Side-chain replacements in a minibinder against a DUF2294 protein

The binder covers a mostly helical surface of a DUF2294 domain-containing protein from a Syntrophomonadaceae bacterium, where leucine, methionine and valine side chains lie among charged and polar ones. All structures and binding effects described here are computed predictions, not experimental measurements.

Target sequence: MRVKIEGEISRAMTKYYREMLGKGPEETKVYIIEDMVLVRFRGILTRKEQQLVRTQRGCELVKEMRQVLRDSNIDEEERIIMDCTGFQVISSHCDLSTKTGEMVLIFIMDQNVGRIFSGKSCGKEMVISRHPL

Starting binder, 83 residues: MSKEIKIEFVDQLVDIIIFYVNGNTDEADKYFEKVFKDLRKKVDDKNKKELDDLKKQYEIARRIGADKAITVLLKILEFVTQN

Computed backbone of the complex, before any changes:
Amino acid sequence: MRVKIEGEISRAMTKYYREMLGKGPEETKVYIIEDMVLVRFRGILTRKEQQLVRTQRGCELVKEMRQVLRDSNIDEEERIIMDCTGFQVISSHCDLSTKTGEMVLIFIMDQNVGRIFSGKSCGKEMVISRHPL
Amino acid sequence: MSKEIKIEFVDQLVDIIIFYVNGNTDEADKYFEKVFKDLRKKVDDKNKKELDDLKKQYEIARRIGADKAITVLLKILEFVTQN
Repeated sequence: MRVKIEGEISRAMTKYYREMLGKGPEETKVYIIEDMVLVRFRGILTRKEQQLVRTQRGCELVKEMRQVLRDSNIDEEERIIMDCTGFQVISSHCDLSTKTGEMVLIFIMDQNVGRIFSGKSCGKEMVISRHPL
Repeated sequence: MSKEIKIEFVDQLVDIIIFYVNGNTDEADKYFEKVFKDLRKKVDDKNKKELDDLKKQYEIARRIGADKAITVLLKILEFVTQN
């Protein structure tokens, strides 16, 4: 179950960023660890951003532009995580590396979703809600 | 605005920022006027006052310098994502 949910999140987040930026990441990896959902993007910088990061000022601008976009759209990112997992997001955290073109998102969940989605513990005896009411 | 239209304006605003970074200030301002005109047509009437205020801020900021102009362009980018 965990691997299936990680795959769902990976596809949804890749699609989300492709639609928002006109270009998706080259690679998206998702890890569900305890109460955390970690999303790691590689190749996340657009061609225009790659041009900007050749200077220190351009790196600062790319980080600022990305922060504005994330702050404006944080509810949608958290909605994606809630829809895929069925649990609530308590907080989200992000860091972009202009050196490597990598970006990491961490979502802190209201439950230990890593344990819930383990193949043995969440089988027939657990109810997993994908749509919190 | 539709999500596709918002993405187009975000891309255009990034192009204006790149013009300023490269020192192409005349190109930046010329393209800003085109983008702003198109954006204003797509914004709901209730939000046009906020957008017009941002243009006033931009006009003041560009006379101060490229960094100040970029700061206002980031505010307009935020406006586009929210509306």

The starting binder meets the target through helices 1 and 4. On helix 1, I7, V10, V14, I18 and V21 make nonpolar contacts, while D11 and D15 form salt bridges with target K48. On helix 4, D67 pairs with target R57, and I70, L74, L77, E78 and T81 lie along target L61, M65, V68 and S72. Residues belong to the binder unless marked as the target's. Each mutant is made from and compared with the template, the best design up to that point.

E78A, in helix 4, is favored by the calculation. The glutamate rests against target V68, whereas alanine only grazes target V68 and S72. The benefit may come from removing a charge next to a nonpolar side chain, where it gives up water without gaining a salt bridge. This mutant becomes the template.

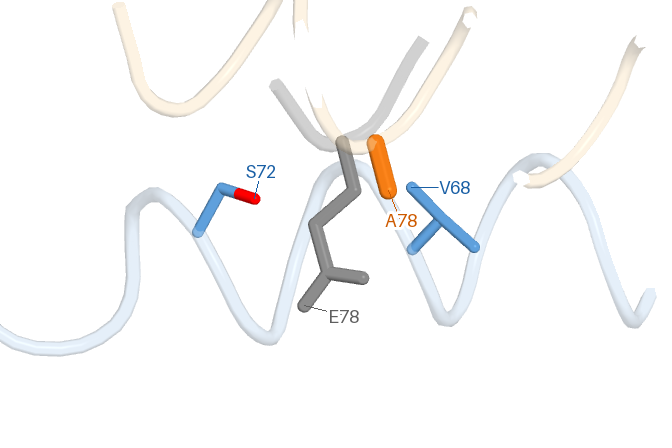
E78A beside target V68 and S72, with the old side chain in gray, the new one in orange and target residues in blue. The close-ups each come from a single predicted structure, whose polar contacts are dashed; the description keeps to bonds found in a majority of the models.

The mutant carrying I7F, D67W and L77W scores below the template. F7 lies against target L21 and G22 instead of target E19 and M20, and W77 extends the leucine's contact with target M65 to target V68 and L69. W67 cannot keep the salt bridge and hardly reaches target R57. Losing that pair may outweigh the added nonpolar contact, although the three effects are not separated.

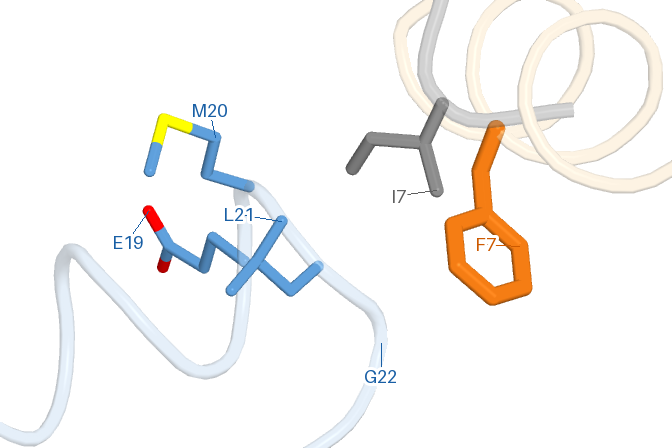
I7F with target E19, M20, L21 and G22.

Combining D11A, I18Y and D67Y gives a large predicted loss. In the template, D11 and D67 pair with target K48 and R57, respectively, and I18 sits against target K48 and L52. The mutant cannot be placed reliably on the target, so its contacts are unknown. Removing an acid from each binding helix is a plausible cause, and the bulkier ring at position 18 may contribute.

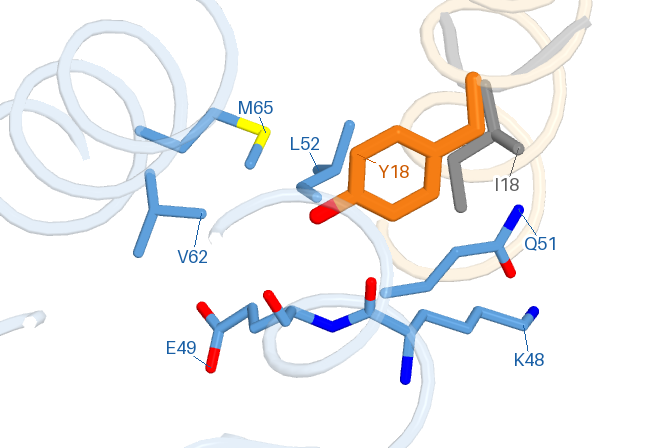
I18Y, laid onto the template's pose, with target K48, Q51, L52 and M65 among the residues drawn.

With I7V, N47H and L77M, predicted binding is improved. V7 keeps the isoleucine's contact with target M20 but gives up target E19, and position 47, in helix 3, has no persistent target contact as either residue. M77 reaches target V68 as well as target M65, which the leucine already meets. A flexible, unbranched methionine may follow this nonpolar surface better, but it cannot be credited alone. All three replacements enter the template.

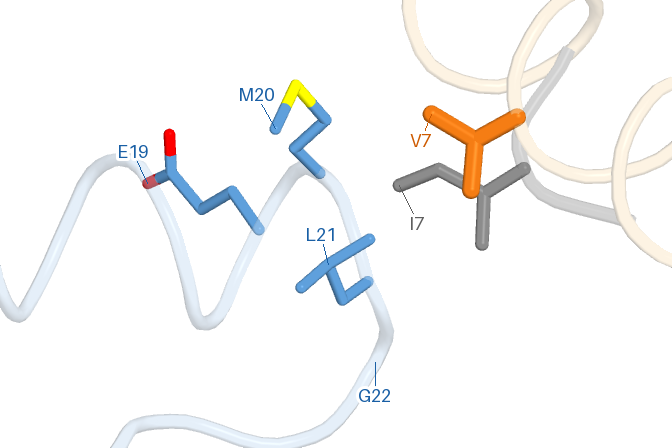
I7V near target E19, M20, L21 and G22.

The combination of I18F, D67E and L74Y is disfavored. F18 adds target Q51 to the existing contacts with target K48 and L52, and E67 preserves the bridge to target R57. Y74 stays against target E64 and M65, reaches target V68 and forms a hydrogen bond to the backbone of target L61. Elsewhere, K3 gains a salt bridge with target E19, but V7 moves from target M20 to target L21, V10 loses target L69, and V14 loses target M65. The larger rings may make their new contacts at the expense of the fit of helix 1.

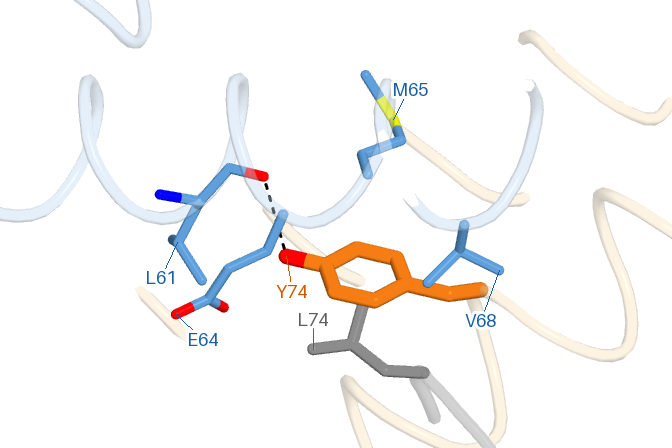
L74Y with target L61, E64, M65 and V68.

M77N alone greatly reduces predicted binding. Methionine lies against target M65 and V68, which the shorter, polar asparagine scarcely reaches. Although D15 gains contact with target K48, V10 parts from target L69, V21 parts from target L52, and T81 loses its hydrogen bond to target S72. A nonpolar side chain at position 77 therefore appears to help seat both binding helices.

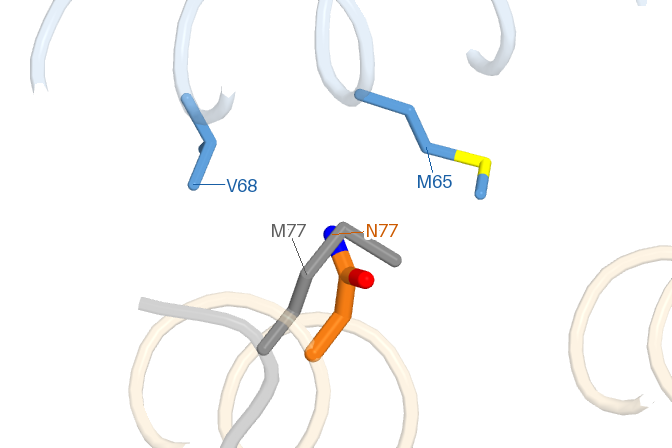
M77N facing target M65 and V68.

V7L, V21M and T81S together leave predicted binding essentially unchanged. L7 exchanges target M20 for target L21 and G22, and M21 reaches beyond target L52 to target R57 and L61. S81 lacks the threonine's hydrogen bond to target S72 and only skims the surface. M77 also gains target L69, while V14 loses target M65. These changes may cancel or may each matter little, and the template is retained.

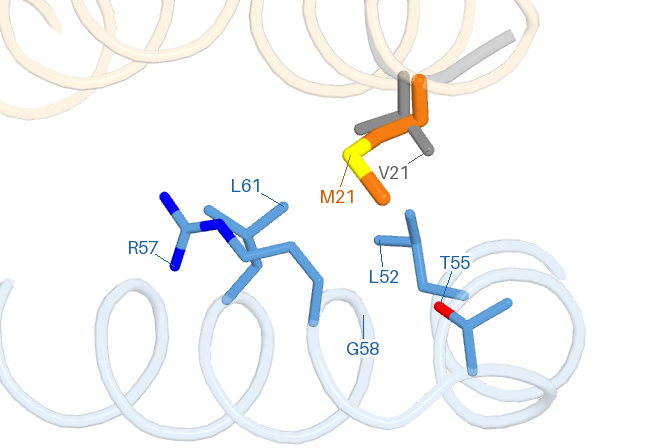
V21M with target L52, T55, R57, G58 and L61.

The mutant with V7L, I18Q and D67A scores far below the template. No dependable bound arrangement emerges, so only the old contacts can guide interpretation. Alanine cannot form a salt bridge with target R57, and glutamine puts a polar amide where isoleucine meets target K48 and L52. Because V7L is tolerated in the preceding mutant, the other two replacements are the likelier causes.

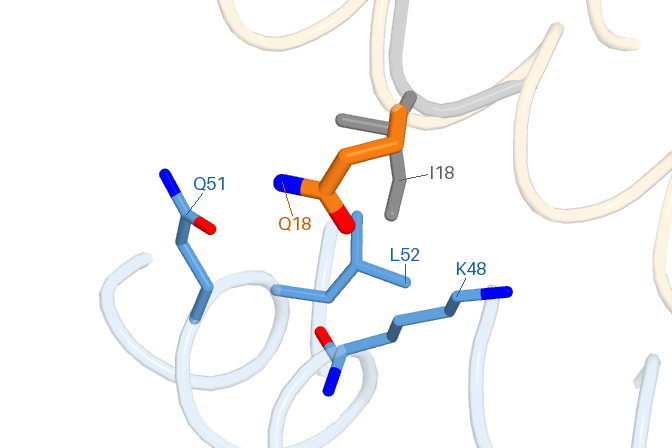
I18Q beside target K48, Q51 and L52.

E27K, D67E and T81A produce a predicted gain. Position 27, in helix 2, has no lasting contact with the target before or after. E67 keeps the bridge to target R57 with a longer side chain, while A81 gives up the hydrogen bond to target S72 and makes only marginal contact. Elsewhere, K3 pairs with target E19 and M77 gains target L69, but V14 loses target M65. The contacts do not identify which replacement helps, though they suggest that the hydrogen bond is dispensable. All three are carried forward.

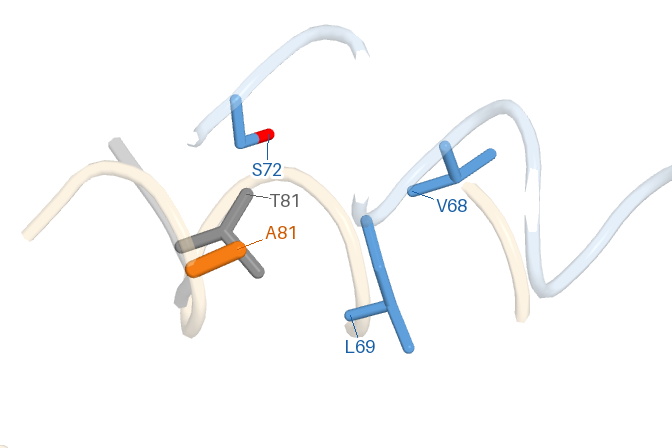
T81A with target V68, L69 and S72.

E59D scores about level with the template. Neither acid at this helix 3 position makes a steady contact with the target, so shortening the side chain while keeping its charge would be expected to do little. It is not adopted.

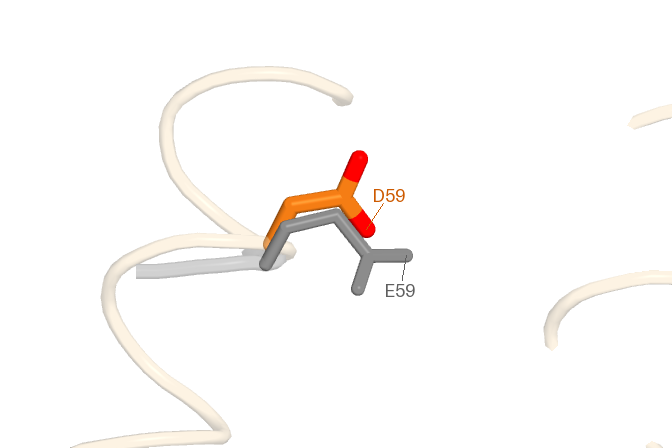
E59D, with no target residue near enough to be drawn.

V21F is neither favored nor disfavored to any clear degree. Valine meets target L52, and the ring also covers target R57, G58 and L61. I17 gains target L61, and V14 trades target K48 for target M65. As with the earlier methionine, position 21 seems to have room for a larger nonpolar group without benefiting from it. The template keeps valine.

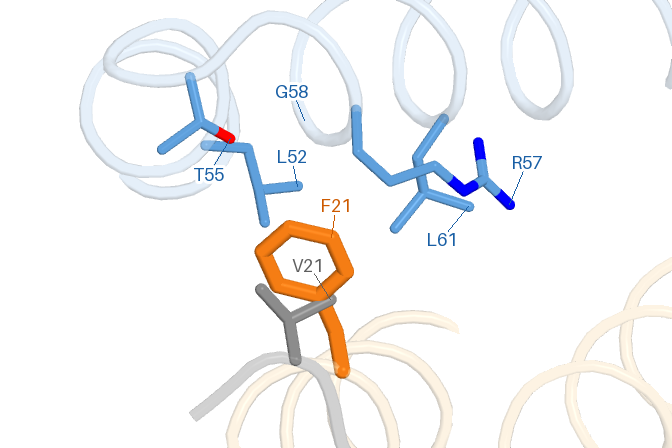
V21F near target L52, T55, R57, G58 and L61.

A large predicted loss follows from V7H, V14W and E67D. H7 loses the valine's contact with target M20 and only brushes target L21, G22 and T46. Where V14 meets target K48, W14 also meets target L52, L61, V62 and M65, and D67 still pairs with target R57. The binder shifts, bringing A78 onto target L69 and A81 onto target M20, while K3 loses its bridges to target E19 and E76 and V10 leaves target L69. The tryptophan may act as a wedge within the interface, although its effect is not isolated.

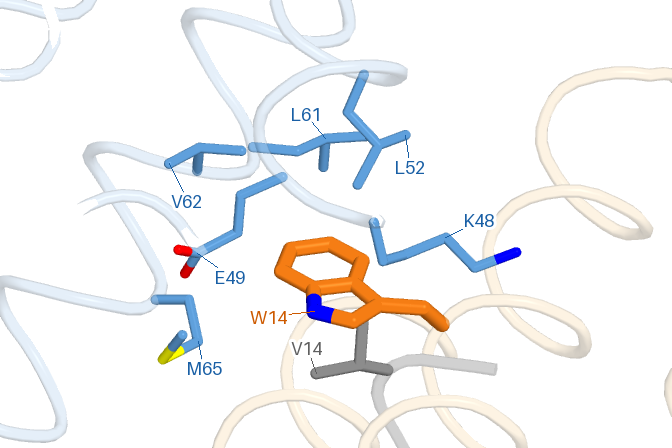
V14W among target K48, E49, L52, L61, V62 and M65.

Predicted binding is about the same with K46E. The replacement reverses a charge, but neither side chain engages the target consistently, which probably explains the lack of effect. K46 stays in the template.

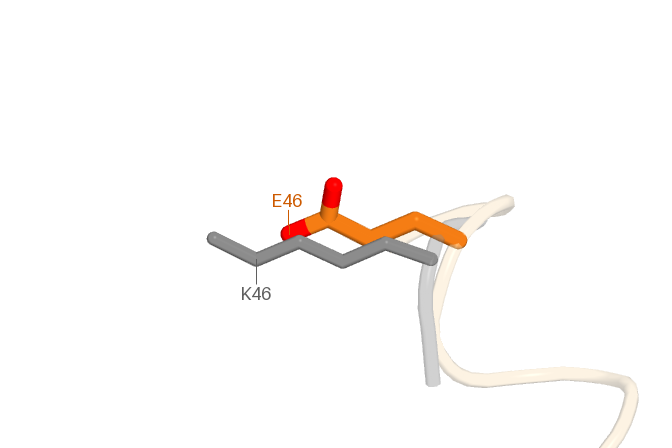
K46E, which has no target residue within drawing distance.

M77I is disfavored by the calculation. Methionine spans target M65, V68 and L69, whereas isoleucine retains only target L69. I17 also loses target M65, although V14 gains it and a backbone hydrogen bond appears between D11 and target K48. Nonpolar character alone thus seems insufficient at position 77, where a shorter side chain branched near the backbone covers less of the patch.

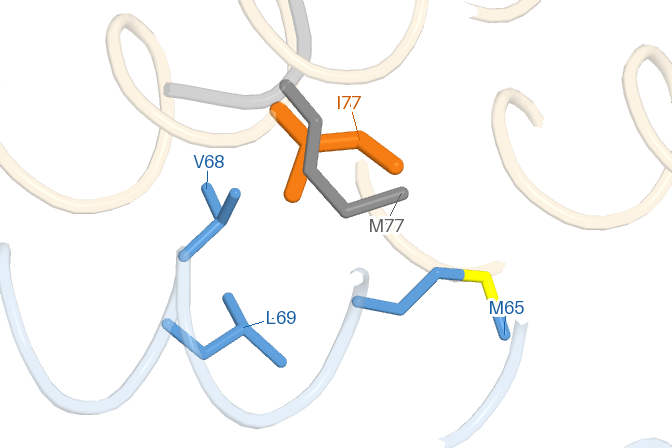
M77I facing target M65, V68 and L69.

For V7N, D15Y and A78H, predicted binding is sharply reduced. The calculation finds no trustworthy placement, leaving the new contacts unknown. Asparagine puts a polar group where valine meets target M20, tyrosine removes an acid paired with target K48, and histidine adds bulk near target V68 and S72. Any of these could contribute.

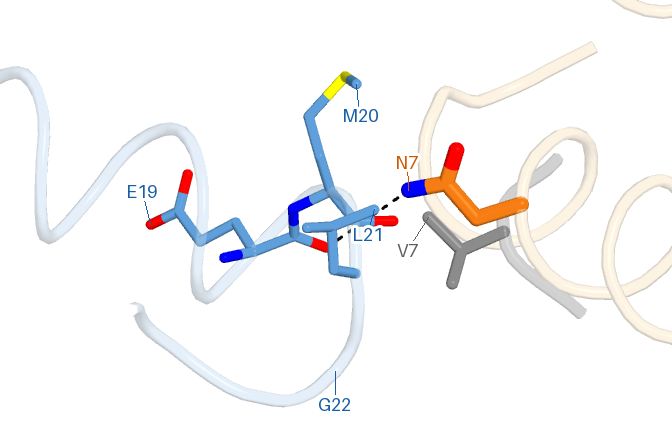
V7N with target E19, M20, L21 and G22.

E67L scores far below the template. The salt bridge to target R57 gives way to a glancing contact, and I17 loses target M65. Leucine is similar in size to glutamate but uncharged, so this single replacement points to the carboxylate as the important feature. It also supports the reading of the earlier mutants with tryptophan, tyrosine or alanine here.

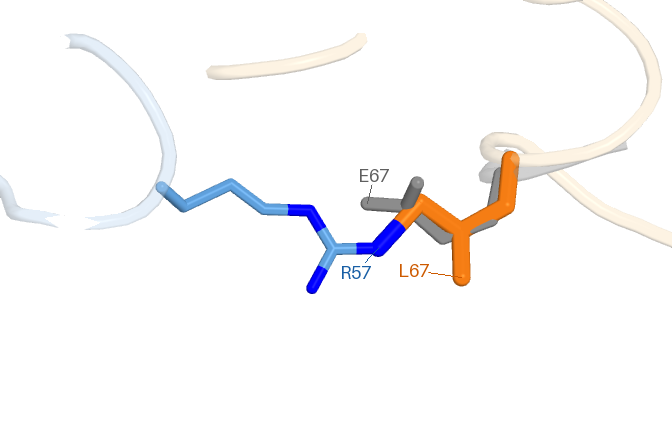
E67L beside target R57.

E67K brings a large predicted loss. Lysine still lies against target R57, but it puts a positive charge close to the arginine where glutamate offers a negative one. Attraction presumably turns to repulsion, and side-chain contact alone does not compensate.

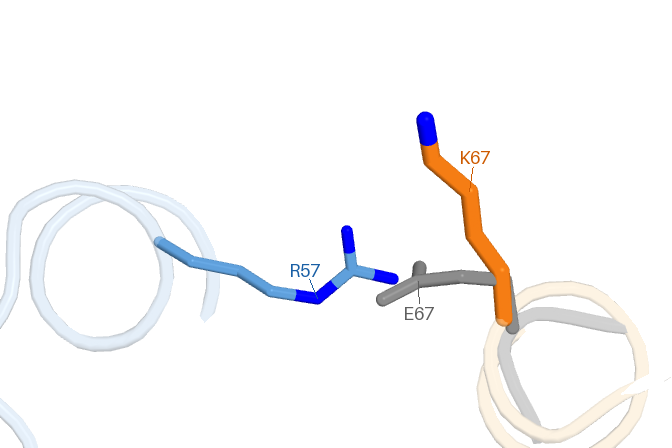
E67K beside target R57.

The best design overall is the template carrying I7V, E27K, N47H, D67E, L77M, E78A and T81A. It scores far above the starting binder, and its interface is predicted with confidence.

Final binder: MSKEIKVEFVDQLVDIIIFYVNGNTDKADKYFEKVFKDLRKKVDDKHKKELDDLKKQYEIARRIGAEKAITVLLKIMAFVAQN

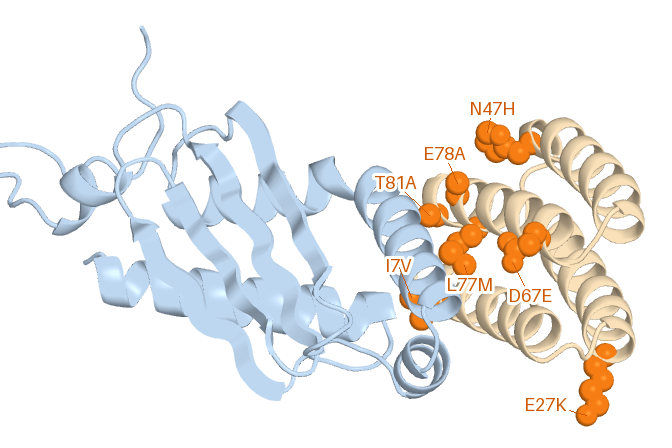
The final complex, with the target in pale blue, the binder in pale orange and side chains that differ from the start as orange spheres.

The predictions favor a binder that covers the target's nonpolar surface and complements the charges around it. The clearest preferences, both supported by single replacements, are an acid at position 67 facing target R57 and a long, flexible, nonpolar side chain at position 77, where methionine spans target M65, V68 and L69. Aspartate and glutamate both form the bridge at 67, and every mutant without an acid there is disfavored. At position 78, alanine is preferred to glutamate.

In the favored design, V7, V10, V14, I17, I18, V21 and L74 supply further nonpolar contact, D11 and D15 pair with target K48, and K3 pairs with target E19 and E76. Apart from V21, these positions are changed only in combination or not at all, so their requirements are less certain. Position 21 tolerates larger nonpolar side chains, and the replacements at 46 and 59 make little difference. The predictions argue against a neutral or positive residue at 67, against asparagine or isoleucine at 77 and, more tentatively, against aromatic rings at 14, 18 or 74, polar residues at 7 or 18, and removing the acids facing target K48. Extra contact from a larger side chain does not by itself improve predicted binding.